Biochemist: Which surface of the target does this binder cover?

Structural biologist: The target is uridine kinase from Microbacteriaceae, possibly just one domain. An 88-residue minibinder lies across a helix and neighbouring loops. All structures and binding changes here are computed, not measured.

Biochemist: The target sequence is MTTRWAPAKRDTLRELANEIGHNYGRGRVIVAVDGPPGGSVATAGLADDLADALLESGLTAFRASVSAFSRRPEGAGRDAAPELDESVFRRVLIEPFRLGGSTGWVEAAYDAEADRPVESSWVTGPADAVLLVDGSDLSRAGLAGIWHYRVWVSADDDRPAARATASAVIDGTDPEHPRRRFDDAC

The starting binder is SSEYPLVEKYINGEDFNKFMGKLANVLIVAKNEEEYLEKLEEFKEEIQEAVEEKYPDISEEEAKKVAEEYVEEATKAGGFSLEAFRNN

Computed backbone of the complex, before any changes:
Amino acid sequence: MTTRWAPAKRDTLRELANEIGHNYGRGRVIVAVDGPPGGSVATAGLADDLADALLESGLTAFRASVSAFSRRPEGAGRDAAPELDESVFRRVLIEPFRLGGSTGWVEAAYDAEADRPVESSWVTGPADAVLLVDGSDLSRAGLAGIWHYRVWVSADDDRPAARATASAVIDGTDPEHPRRRFDDAC
Amino acid sequence: SSEYPLVEKYINGEDFNKFMGKLANVLIVAKNEEEYLEKLEEFKEEIQEAVEEKYPDISEEEAKKVAEEYVEEATKAGGFSLEAFRNN
């Protein structure tokens, strides 16, 4: 509940939610909550909080995590890390969400720890809705064209290309006091 | 006018959503177009059986038509279709 947030956190996330709603308040909107590898708690947490801020502002928001569409690649060793199955991700989440109407999507395809498919609940929504997807490396070429808006969540001062091209940059070092950063243009 | 009157008559909202989840699973687990089509036929049989179990007086022929109509609605609405499989 956003009423339990520190005032600065509420102001920061409310402003971000208002920016998304103002620029993309009609139709089906897909927002990436992106960050460096190993930062999944920070990106997932900010995505949850941003969903709450969007709901407070009167927008319907849905959540998904890239990890729920990730599996160990076929032929990889037993210790290989899960990787996003981009075809499944598009087929059962992204494309159905975009179609609108009575079309629905699923919020999970795999249990990455068990390395097994799951049967997920079929989800529908109103004509105007936001889908927030958290993960890392979300600006990669395989995901080109998916994101209407991409938030970069980081705790460090490094400026990788993925941060430089993000729509918004959030310093999430303290999740109770997120701070928006404005990086200089080149 | 309803495009899918058999679905409206025989498949309530809870069952509709349950079957859609199972159709999504076909798209998740099928490795190629041939396997998708095989699993889709198995899925239709599952719907037919569920309808026959719930409505003991329905004929086998009508229950089959319900299942066919469900798949037509589910796939034509733009979700989980063969076209979506081919494009992604």

What does V29->F/G78->T do to the binder?

Structural biologist: V29, in helix 2, rests against target P117; G78, in helix 4, grazes target T103. Computed binding goes down sharply. F29 keeps the proline contact and T78 reaches target W122, but binder L27 and I28 lose target V92. Added bulk may shift the fit.

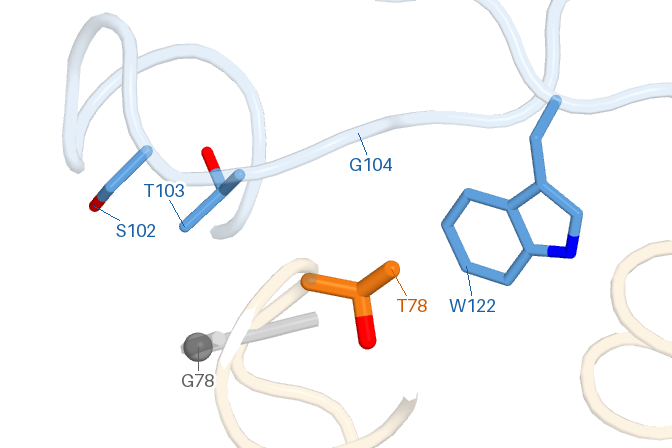
G78->T near target T103 and W122, with the old binder overlaid on the new pose (old side chain gray, new orange, target blue). Dashes in these pictures mark polar contacts in a single prediction; a bond that most other predictions lack is treated as absent in the text.

Biochemist: And F85->A?

Structural biologist: F85, in helix 5, lies against target R91. Predicted affinity is far lower, with no reliable bound arrangement. Alanine probably cannot replace the ring's broad contact with arginine.

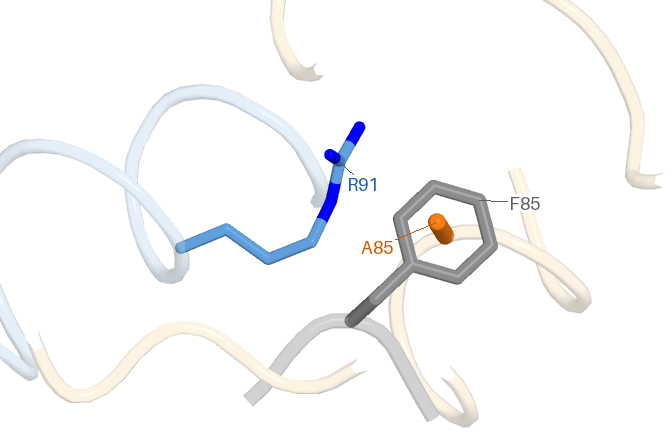
F85->A beside target R91.

Biochemist: What about its neighbour, A84->P?

Structural biologist: A84 only brushes target R91. This mutant is predicted to weaken binding greatly, and its placement is uncertain. Proline lacks a backbone amide hydrogen and may distort helix 5.

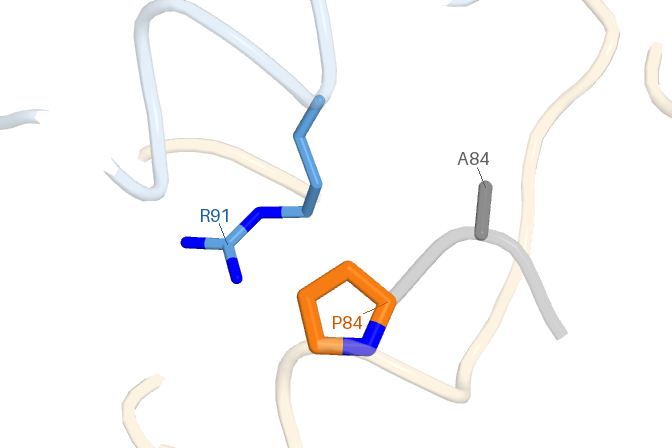
A84->P near target R91, overlaid on the earlier pose.

Biochemist: How does L27->A/I28->M fare?

Structural biologist: In helix 2, L27 touches target R91 and V92, its backbone hydrogen-bonding to R91. I28 sits against target V92, A109 and Y110. Computed binding drops steeply, leaving no dependable pose. Hydrophobic fit may suffer, but the substitutions' effects cannot be separated.

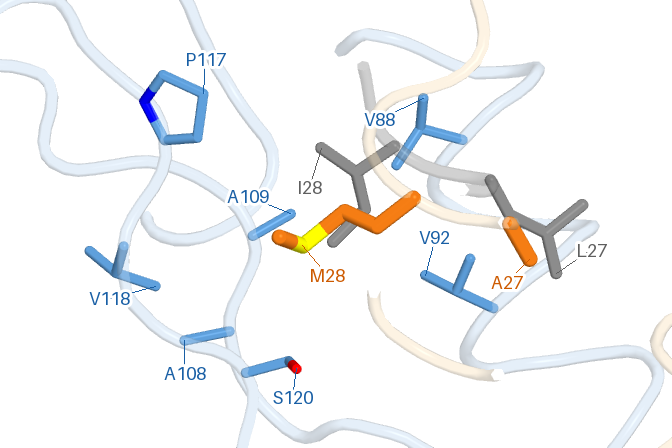
L27->A/I28->M near target V88, V92 and A109.

Biochemist: What happens with V29->L/N88->H?

Structural biologist: V29 contacts target P117. N88, the binder's last residue, touches target R90 and R91 and hydrogen-bonds through its backbone to S87. Predicted affinity is lower. L29 stays on P117, while H88 hydrogen-bonds to target E95 but loses S87 and R91, possibly a poor exchange.

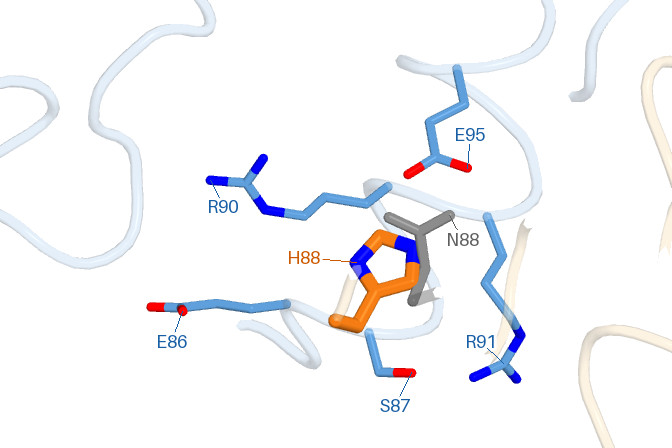
N88->H among target S87, R90, R91 and E95.

Biochemist: And M20->I/G78->V?

Structural biologist: M20, in helix 2, leans on target W122, and G78 skims target T103. Computed binding goes down a long way, with no trustworthy pose. Both mutants with a branched residue at 78 suffer, hinting at limited room, though neither isolates it.

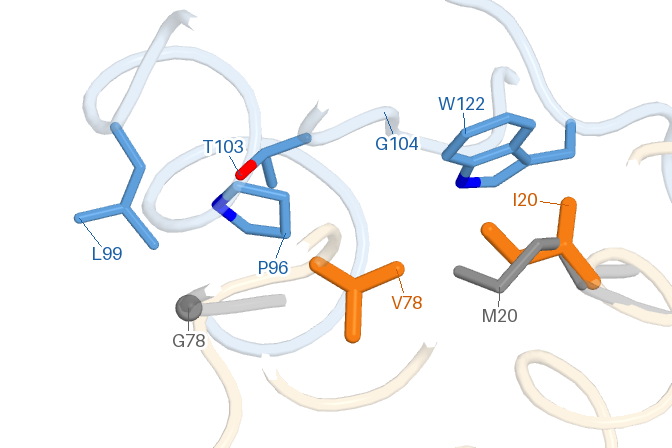
M20->I/G78->V near target T103 and W122, overlaid on the earlier pose.

Biochemist: What of M20->A/K22->R?

Structural biologist: M20 meets target W122, while K22, on the same helix, just reaches target E119. The pair is predicted to weaken binding. A20 still touches W122, R22 remains marginal, and binder F80 loses target P96. Alanine may cover the tryptophan less well.

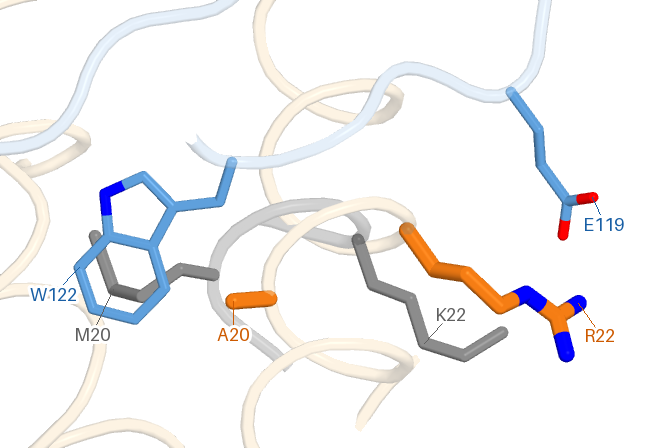
M20->A/K22->R by target E119 and W122.

Biochemist: How about G21->Y/N88->Y?

Structural biologist: G21, in helix 2, grazes target S120 and W122; N88 meets target S87, R90 and R91. Predicted affinity is lower. Y21 contacts target E119 and S120, and Y88 hydrogen-bonds to target E95 but leaves R91. Binder L27 and F80 both lose target V92, which may outweigh the additions.

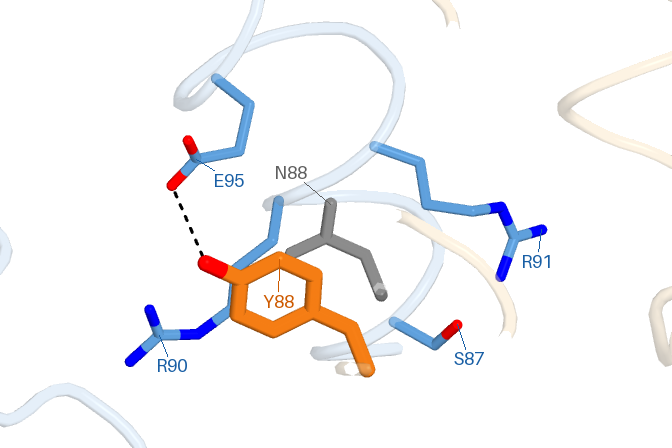
N88->Y among target S87, R90, R91 and E95.

Biochemist: What does N17->Q/Y70->F give?

Structural biologist: N17, in helix 2, touches target W122; Y70, in helix 4, has no lasting target contact. Computed binding goes up, making this the best design so far. Q17 still touches W122 and F70 stays off the interface, so the contacts don't explain the gain.

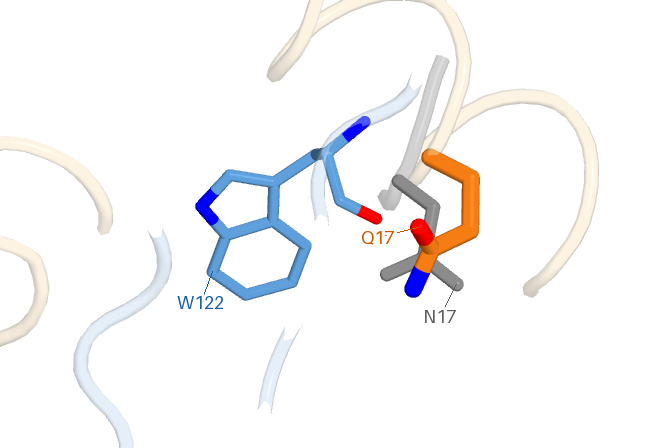
N17->Q beside target W122.

Biochemist: Building on that, N25->Y/A77->T?

Structural biologist: Here N25, in helix 2, brushes target P117 and V118, and A77, in helix 4, brushes target S102 and T103. The mutant is predicted to strengthen binding, and both substitutions are kept. Y25 lies along P117, V118 and E119, T77's backbone hydrogen-bonds to S102, and binder A24 gains target V106. A broad ring plausibly suits that loop, though either change could be responsible.

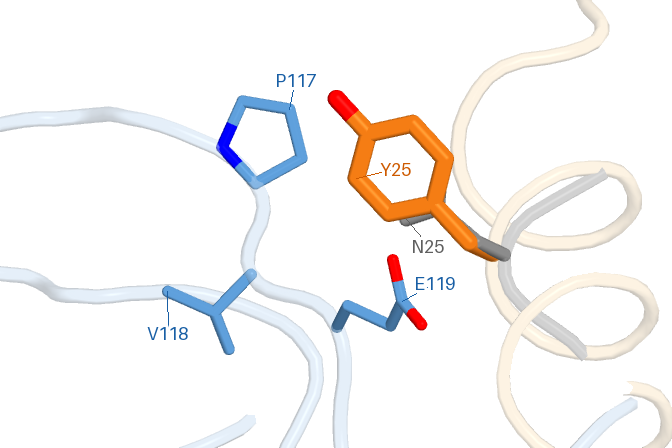
N25->Y along target P117, V118 and E119.

Biochemist: And F80->R?

Structural biologist: F80, in a loop, nestles among target V92, P96, W105 and W122. Predicted affinity is lower than for the best design so far. R80 contacts target L99 instead, and binder F16 and Q17 lose W122. That hydrophobic patch probably disfavors a charge.

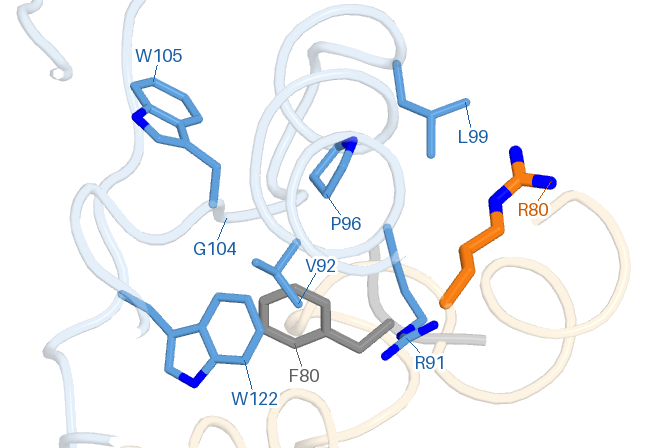
F80->R near target V92, P96, L99, W105 and W122.

Biochemist: What about Y25->N/A74->G?

Structural biologist: Y25 covers target P117, V118 and E119; A74, in helix 4, has no persistent target partner. Computed binding falls sharply. N25 hardly reaches the loop, and T77 loses its bond to target S102. Removing the ring probably hurts, but glycine may also loosen the helix.

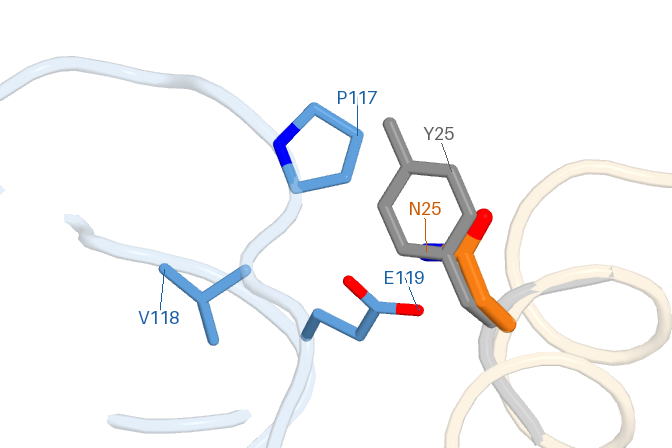
Y25->N by target P117, V118 and E119.

Biochemist: How does I28->Y/F85->Y compare?

Structural biologist: I28 fits against target V88, V92, A109 and Y110, and F85 against target R91. Predicted affinity is much lower. Y28 adds hydrogen bonds to target Y110 and V118, but Y85 nearly loses R91, and contacts with target V92, V106 and S102 disappear from other binder residues. The larger side chains may displace their neighbours.

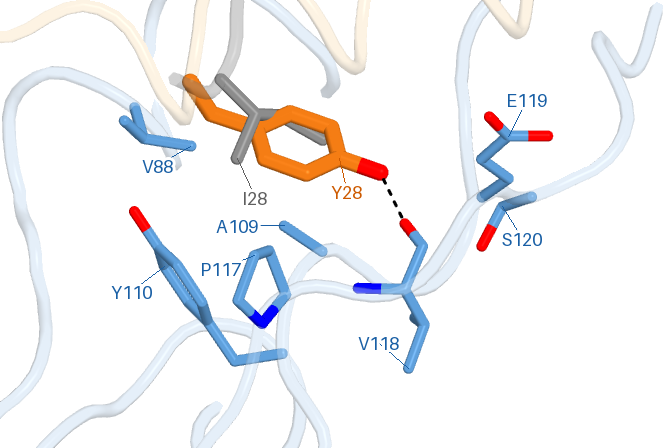
I28->Y among target V88, A109, Y110 and V118.

Biochemist: And L27->M?

Structural biologist: At this stage L27 touches target V92, with its backbone bonded to target R91. Computed binding goes up, so this becomes the best design so far. M27 keeps both interactions and also lies against R91, although binder A84 loses that contact. Flexible methionine may fit the arginine's hydrocarbon stem better.

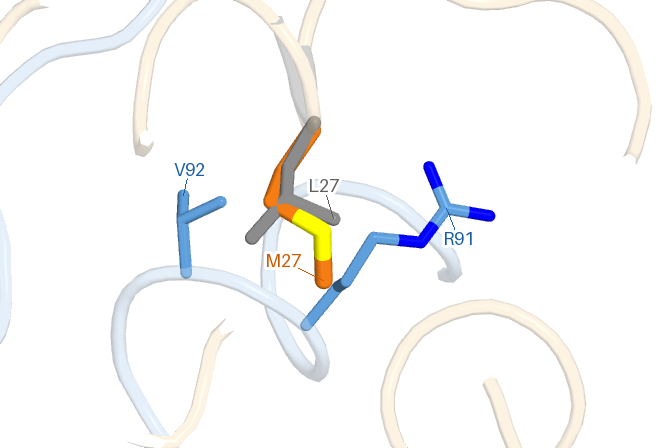
L27->M against target R91 and V92.

Biochemist: What follows from A30->V/K31->Y?

Structural biologist: Both are in a loop. A30 skims target R91; K31 forms a salt bridge with target E74, near the like-charged R71. The pair is predicted to weaken binding. V30 remains peripheral, Y31 scarcely meets E74, and binder K22 and N88 lose their bonds to target E119 and S87. Those polar losses may be the cost.

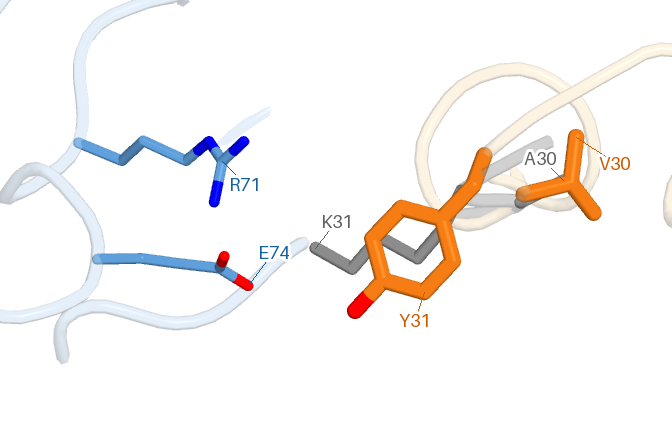
A30->V/K31->Y near target R71 and E74.

Biochemist: And K22->E/M27->A?

Structural biologist: K22 pairs with target E119, and M27 lies against target R91 and V92. Predicted affinity is essentially unchanged, so neither substitution is kept. E22 loses the salt bridge and A27 retains only the backbone bond to R91. New backbone hydrogen bonds from binder A30, T77 and G78 may compensate. Alanine's tolerance here suggests I28->M mattered in the earlier pairing, although the background differs.

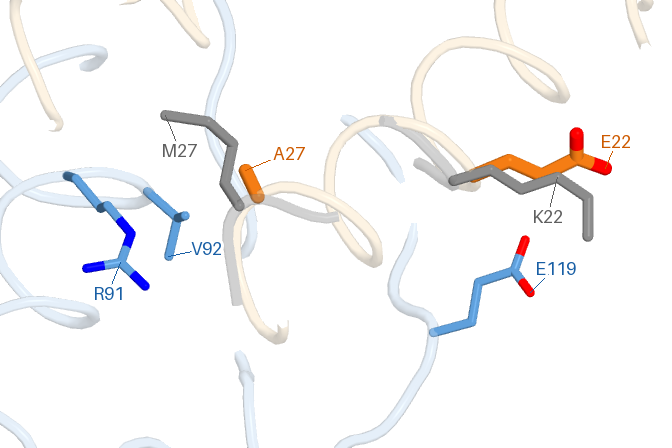
K22->E/M27->A near target R91, V92 and E119.

Biochemist: Which design comes out best overall?

Structural biologist: The one carrying N17->Q/N25->Y/L27->M/Y70->F/A77->T. Its predicted affinity is far higher than the starting binder's, and its interface is confidently modelled.

Its sequence is SSEYPLVEKYINGEDFQKFMGKLAYVMIVAKNEEEYLEKLEEFKEEIQEAVEEKYPDISEEEAKKVAEEFVEEATKTGGFSLEAFRNN

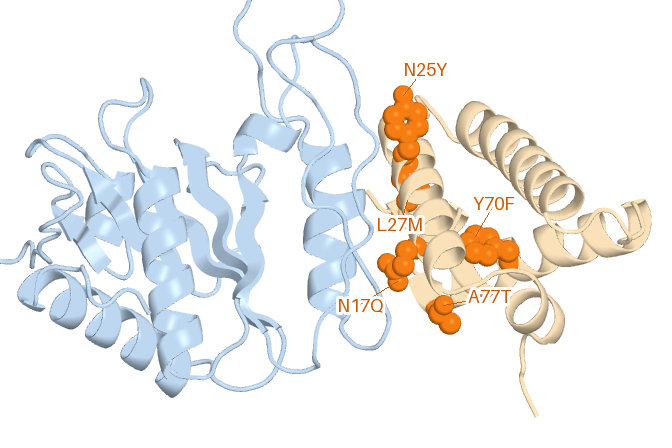
The final complex, with the target pale blue, the binder pale orange and side chains that differ from the start as orange spheres.

Biochemist: So what does this target want from a binder?

Structural biologist: The predictions favor hydrophobic cover around target V92 and W122, supplied by binder F16, M20, I28 and F80, with Q17 alongside. At target R91, they favor phenylalanine at binder 85 and a backbone hydrogen bond from 27, where methionine beats leucine. Single substitutions support 27, 80 and 85 most directly. Paired changes suggest tyrosine at 25 and valine at 29 by target P117, lysine at 31 opposite target E74, and asparagine at 88.

They disfavor charge at binder 80, proline at 84 and alanine at 85, and, less certainly, branching at 78 or a ring at 28. Extra hydrogen bonds do not reliably raise predicted affinity when existing contacts are lost.